Designing a Minibinder for a Protein Arginine Phosphatase

The target is the low molecular weight protein arginine phosphatase from Caldalkalibacillus.

Target sequence: MKHILFVCTGNTCRSPLAESLLRHKAPELFHVQSAGIAAVEGGAAAEHVQRLLAEQGVQLDHQSQNVSPELMEWADLILTMTAAHQAILQDMYPEKKDTIYPLKKYVDPNCEQVNIMDPFGGDYHIYKFTMEEIDALLEQLKAKHMDE

Starting binder: SLEEELERLERGYEEMERMWPERMRETEELIRGWSEGLRRILMEDLEETQEWNRRVYREMIREVRRRMRQ

The predicted pose of the binder on its target:
């Protein structure tokens, strides 16, 4: 079973969505965690994240955490929300550089926009738009690894 | 209605513009121990993301206004 770590900035919006959705879609394929590059430890996911996942019947059990050497060693694949996240992690963890990819680029190497929108400060509809983009990417991720 | 949707989008845009400076300040505090190069990479990412969000809101508002005229 493959260990996936999703990384965003604060670990309150994008990466908790990705973690919860992937765990829901393919618990038999993946062990999933998420972390932030610059997170306040122990925080809750954003309210709109909690609402959206509840509406989808997806379980959310989340406390914000920062990326750590322990998490990086645990992960087989690190999937970031932006190219900047990838670059920062590759600088901090050069031995893991070949396991760190932007999620969008990993599943669609020909994508025009690599970065996943940060819904912070937006309303429910912007969060839903972001969730739907992530959800579609996670279906592709599942399909990519289904024969492994 | 389209009028209600437009008003909601306009308020959402204004709220985003109000909240992002605090987001930037909080992030700068969290990473103050990082090298200047890494701090710059993350802060530029946040600025680019904010600009992308502005474009998305503008496009949604433009589309609703277009539909209201038809």
């Amino acid at each position: 079973m493959k260990h996936i770590l999703f990384v965003c900035t604060g670990n309150t919006c994008r990466s908790p969505l990705a973690e919860s959705l992937l765990r829901h879609k393919a618990p038999e394929l993946f062990h999933v965690q998420s972390a932030g590059i610059a997170a306040v430890e122990g925080g809750a996911a954003a309210e709109h994240v909690q609402r959206l996942l509840a509406e989808q019947g997806v379980q959310l059990d989340h406390q914000s955490q920062n990326v750590s050497p322990e998490l990086m060693e645990w992960a087989d694949l690190i999937l970031t929300m932006t190219a900047a996240h990838q670059a920062i992690l590759q600088d901090m963890y050069p031995e893991k550089k070949d396991t760190i990819y932007p999620l969008k680029k990993y599943v669609d190497p020909n994508c025009e926009q690599v970065n996943i929108m940060d819904p912070f400060g937006g309303d429910y509809h912007i969060y839903k738009f972001t969730m739907e983009e992530i959800d579609a990417l996670l279906e592709q991720l599942k399909a990519k690894h289904m024969d492994e | 209605s389209l009028e209600e949707e437009l008003e909601r989008l306009e308020r959402g845009y204004e709220e985003m513009e109000r909240m992002w400076p605090e987001r930037m300040r909080e992030t700068e505090e969290l990473i103050r121990g990082w090298s200047e190069g890494l701090r710059r990479i993350l802060m530029e990412d946040l600025e680019e993301t904010q600009e992308w969000n502005r474009r998305v809101y503008r496009e949604m508002i433009r589309e609703v206004r277009r539909r209201m005229r038809q």

Every structure and binding effect described here is predicted by computation rather than measured.

Trial 1. Glu15, in the binder's first helix, only grazes the target's Gly121. What's the likely effect of E15V? Prediction: no real change from the baseline, the starting design. Valine grazes the same glycine. The binder's Trp20 loses a hydrogen bond to the target backbone and its Met60 reaches the target's Phe129, with no net effect.

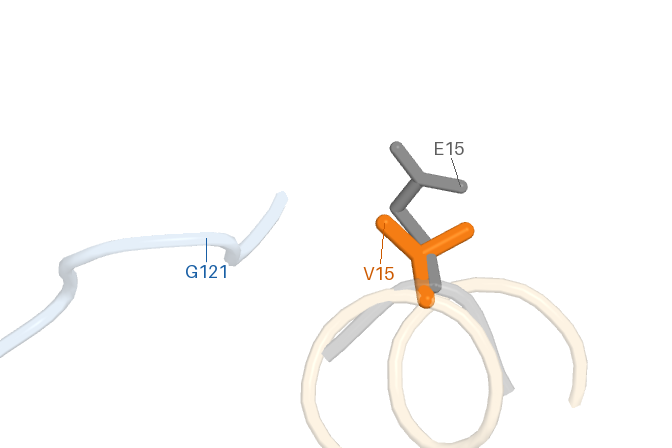
E15V beside target Gly121, with the old side chain gray, the new one orange and target residues blue. In every panel, a dashed line is a polar contact in that particular model; the discussion ignores those that don't recur across predictions.

Trial 2. In the binder's second helix, Leu38 rests against the target's Ile88, Asp91 and Met92, and Ile41 against its Ala84 and Ile88. True or false: L38I with I41W would boost predicted affinity. Prediction: false; it goes down. Ile38 keeps only Ile88, while Trp41 trades Ala84 for Ala87 and Asp91. The binder's Trp34 also loses Ile88, so the pair may crowd this patch.

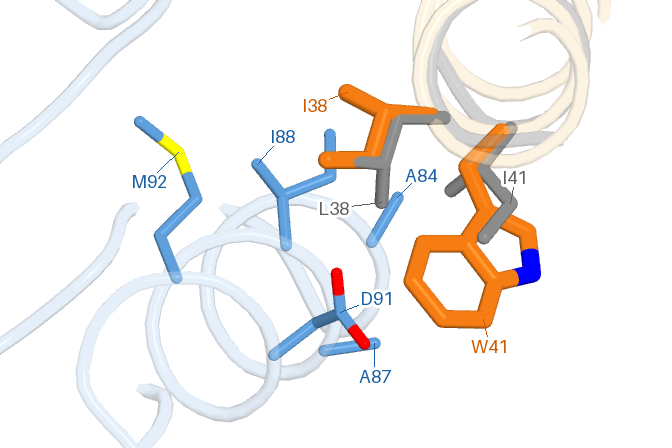
L38I and I41W with target Ala84, Ala87, Ile88, Asp91 and Met92.

Trial 3. Trp34, in the binder's loop, lies against the target's Ile37, Ile88 and Met92. Does W34V gain or lose affinity? Prediction: it loses a great deal. Valine makes no lasting contact, and the binder's Trp20 and Ile41 lose contacts too. The broad tryptophan ring probably anchors the binder by bridging hydrophobic side chains that valine is too short to reach.

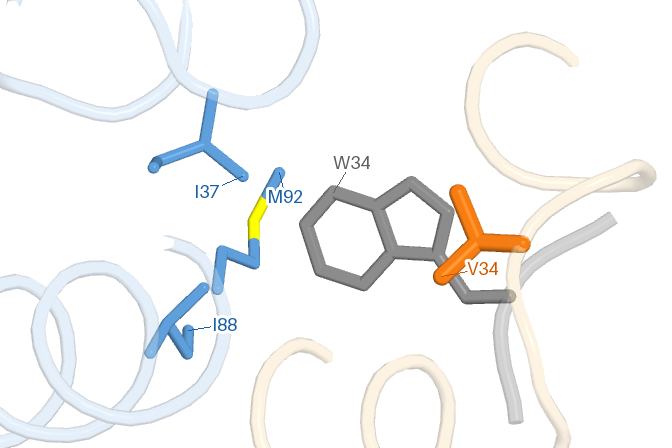
W34V with target Ile37, Ile88 and Met92.

Trial 4. Leu30, in the binder's first helix, touches the target's Ala38 and Val40. Does L30I make the binder stick better in the model? Prediction: no, binding stays roughly where it was. Isoleucine keeps Ala38 and gives up Val40, suggesting that a similar hydrophobic side chain is enough here.

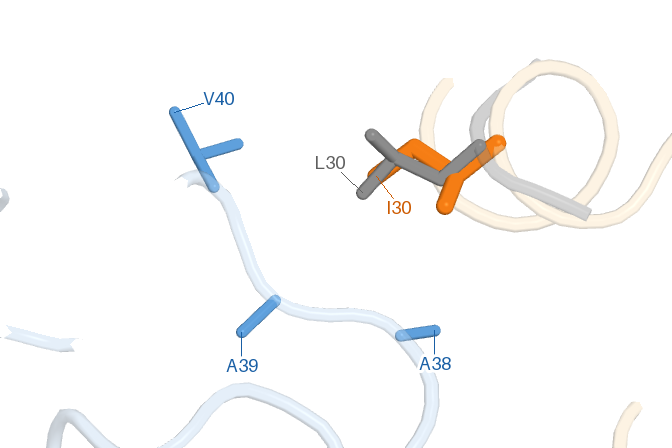
L30I with target Ala38, Ala39 and Val40.

Trial 5. The binder's Ile41 sits against the target's Ala84 and Ile88. Would I41M help or hurt? Prediction: neither, really. Methionine exchanges Ala84 for Ala87 and holds on to Ile88. Its flexible, nonpolar chain seems to cover this helix about equally well.

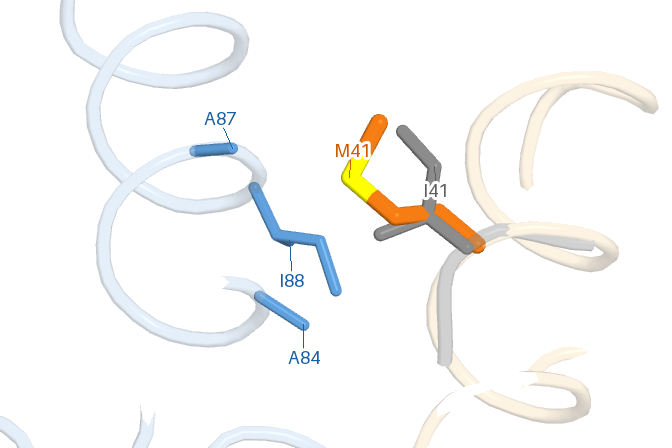
I41M with target Ala84, Ala87 and Ile88.

Trial 6. The binder's Trp20 leans on the target's Phe120 and hydrogen-bonds to its backbone, while Leu38 meets the target's Ile88, Asp91 and Met92. Where does W20N with L38N land relative to the baseline? Prediction: above it, and the pair becomes the new baseline. Asn20 has no stable contact, but Asn38 keeps Ile88 and hydrogen-bonds to Asp91. The binder's Met16 and Leu42 also pick up the target's Gly121 and Thr9, respectively. An amide plausibly suits an aspartate better than leucine does, though neither swap is tried alone.

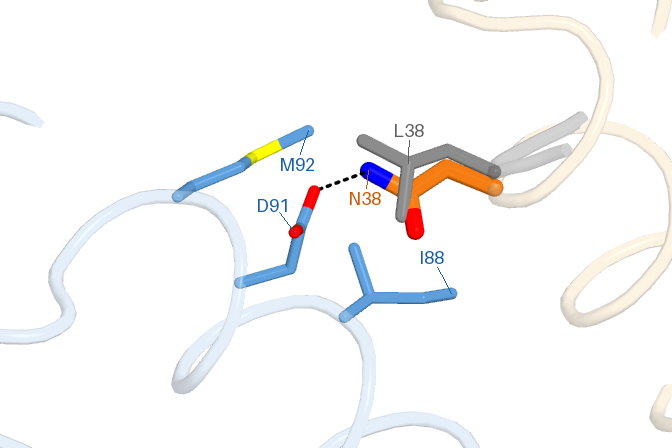
L38N with target Ile88, Asp91 and Met92.

Trial 7. The binder's Leu30 touches the target's Ala38 and Val40, and its Asn38 touches Ile88 and bonds to Asp91. What's the likely effect of L30Y with N38A? Prediction: a large loss in binding. Tyr30 keeps the target's Ala38 and hydrogen-bonds to the Ala39 backbone, but loses Val40. The new alanine only brushes Ile88 and drops the Asp91 bond. That loss, tyrosine's bulk, or both could be responsible.

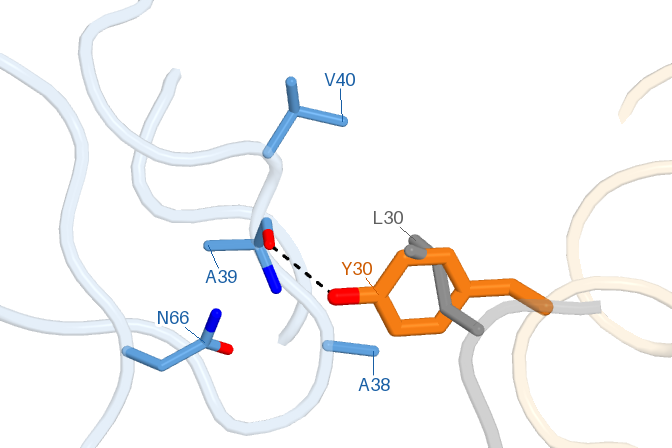
L30Y with target Ala38, Ala39, Val40 and Asn66.

Trial 8. Glu26, in the binder's first helix, just skims the target's Val40. True or false: E26N would raise predicted affinity. Prediction: false; it stays level. The shorter asparagine makes no consistent contact, so the glutamate probably contributes little.

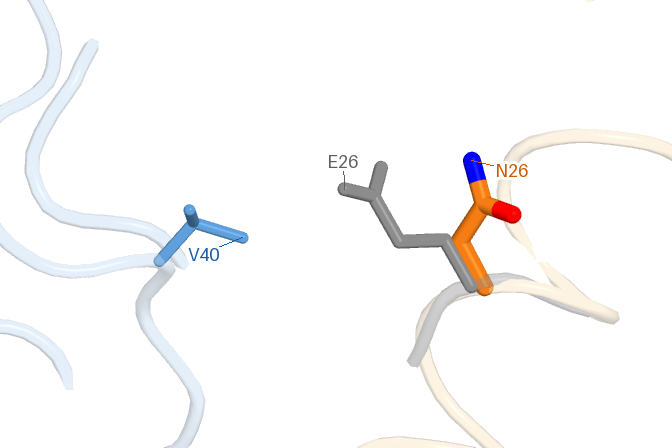
E26N beside target Val40.

Trial 9. The binder's Arg23, in the first helix, forms a salt bridge with the target's Asp118 and rests on Phe120. Leu46, in the second helix, grazes the target's Thr9 and Asp118. Does R23Y with L46F gain or lose affinity? Prediction: it loses affinity. Tyr23 keeps Phe120 and replaces the salt bridge with a hydrogen bond, while Phe46 finds no lasting partner. Two rigid rings may fit poorly around Asp118, but their effects cannot be separated.

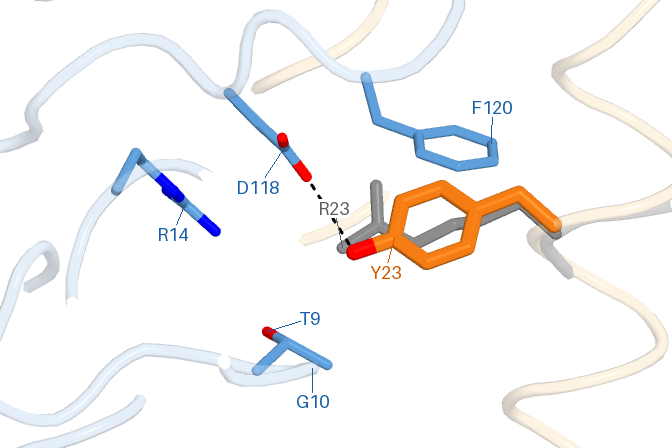
R23Y with target Thr9, Gly10, Arg14, Asp118 and Phe120.

Trial 10. Met16, in the binder's first helix, lies over the target's Gly121. Does M16L improve predicted binding? Prediction: no, it stays about the same. Leucine covers the same glycine, whose exposed backbone apparently accepts either nonpolar side chain.

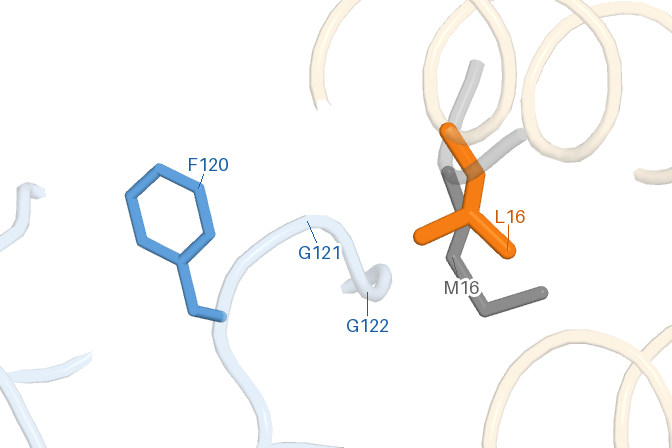
M16L with target Phe120, Gly121 and Gly122.

Trial 11. Ile31, in the binder's first helix, brushes the target's Ala38, and Ile41 contacts its Ala84 and Ile88. Would I31T with I41F help or hurt? Prediction: hurt. Thr31 still brushes Ala38, and Phe41 retains only Ile88. Both aromatic swaps at 41 belong to losing pairs while methionine is tolerated, hinting that rings fit poorly there. Threonine could also weaken the binder's own packing.

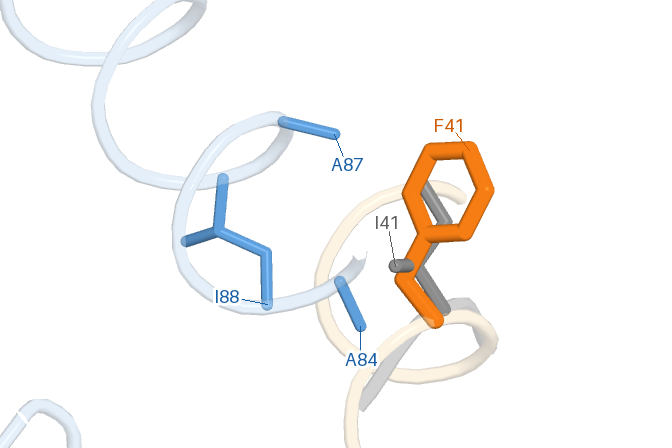
I41F with target Ala84, Ala87 and Ile88.

Trial 12. Thr49, in the binder's second helix, presses against the target's Asp118. Where does T49S land? Prediction: above the baseline, which it replaces. Serine keeps the contact and adds a hydrogen bond to the Asp118 backbone, and the binder's Glu48 now reaches the target's Met117. Removing threonine's methyl group may let the helix settle more snugly against this loop.

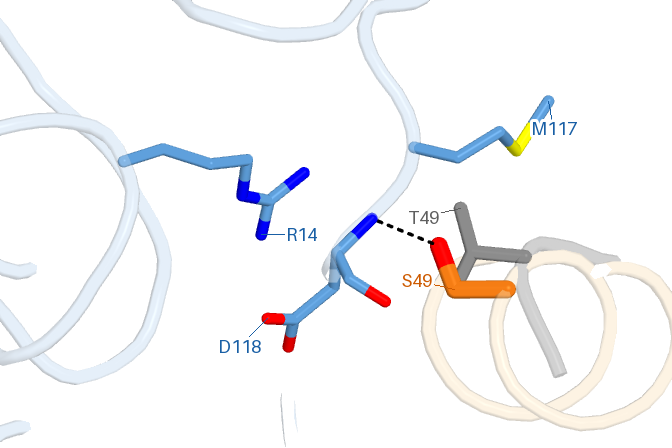
T49S with target Arg14, Met117 and Asp118.

Trial 13. The binder's Ser49 hydrogen-bonds to the target's Asp118 backbone, and Asn53, a turn further on, to the backbone of both Asp118 and Phe120. What's the likely effect of S49A with N53T? Prediction: no real change. Ala49 touches Asp118 without the bond, while Thr53 keeps its own Asp118 bond, loses Phe120 and meets Met117. Small size at 49 may matter more than the hydroxyl, although new contacts from the binder's Leu46 and Trp52 could be compensating.

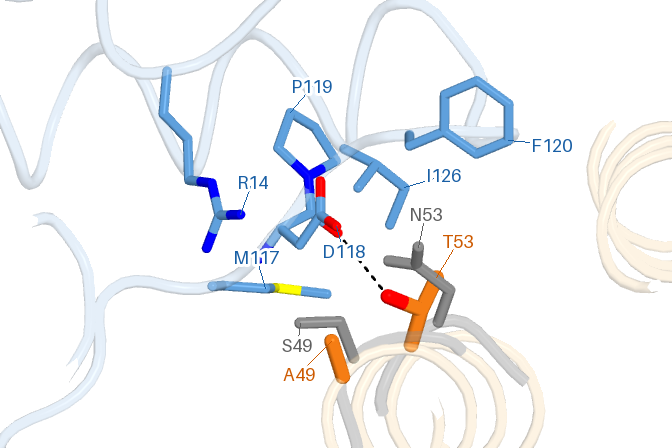
S49A and N53T with target Arg14, Met117, Asp118, Pro119, Phe120 and Ile126.

Trial 14. The binder's Arg23 pairs with the target's Asp118 and lies against Phe120. True or false: R23Q would boost predicted affinity. Prediction: false; it holds level. Glutamine hydrogen-bonds to Asp118 and keeps Phe120, so the charge seems dispensable. Tyrosine makes the same contacts in trial 9, which suggests that its shape or the accompanying L46F explains that predicted loss.

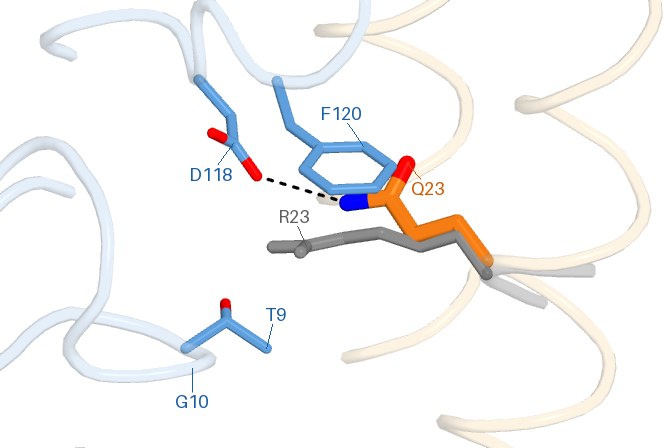
R23Q with target Thr9, Gly10, Asp118 and Phe120.

Trial 15. The binder's Glu26 has only a glancing contact with the target's Val40. Does E26Q gain or lose affinity? Prediction: neither. Glutamine is just as peripheral, and as with asparagine, removing the charge appears to matter little.

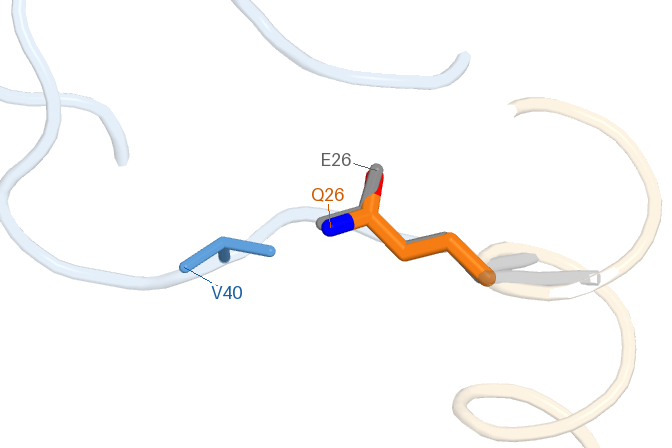
E26Q beside target Val40.

Trial 16. Met19, in the binder's first helix, covers the target's Phe120 and Gly121, and Met60, in the second, touches its Ile126. Does M19L with M60L make the binder stick better in the model? Prediction: no, binding is roughly unchanged. Leu19 only skims its partners and Leu60 has no regular contact. The contacts do not explain why this thinner packing costs so little.

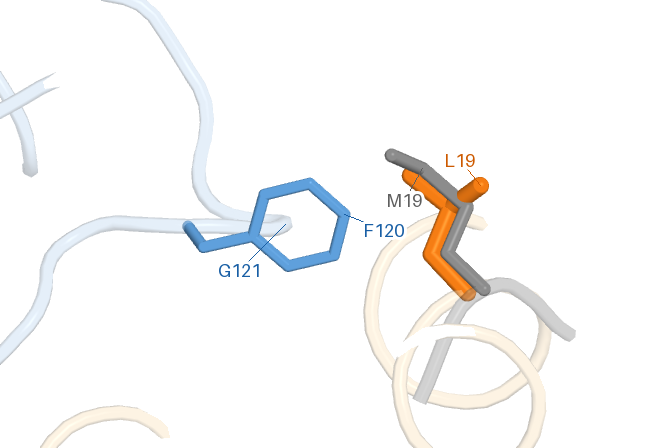
M19L with target Phe120 and Gly121.

The best design carries W20N, L38N and T49S. It is predicted to bind far better than the starting design, with a confidently modelled interface.

Final binder: SLEEELERLERGYEEMERMNPERMRETEELIRGWSEGNRRILMEDLEESQEWNRRVYREMIREVRRRMRQ

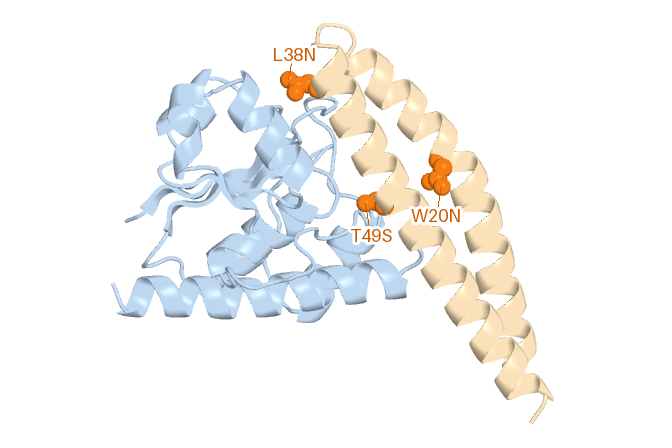
The final complex, with the target pale blue, the binder pale orange and the changed side chains as orange spheres.

What does this target want from a binder? The predictions favor a large hydrophobic anchor, Trp34, against the target's Ile37, Ile88 and Met92, with aliphatic side chains alongside at binder positions 30, 41 and 42. Asn38 offers a hydrogen bond to the target's Asp91, though its predicted benefit cannot be separated from that of W20N. The binder's Asp45, never varied, bonds to the target's Thr82.

Along the target loop around Asp118 and Phe120, the predictions favor a small residue at binder position 49, a backbone hydrogen-bond partner at 53, and arginine or glutamine at 23. The binder's Trp52, Val56 and Tyr57, also untested, cover the target's Met117, Ile126 and Phe129. Binder positions 15, 16 and 26 tolerate the swaps tried.

The clearest thing to avoid is shrinking Trp34 to valine. Aromatic rings at binder positions 23, 30, 41 and 46, isoleucine or alanine at 38, and threonine at 31 also look risky, though each appears only in a paired swap.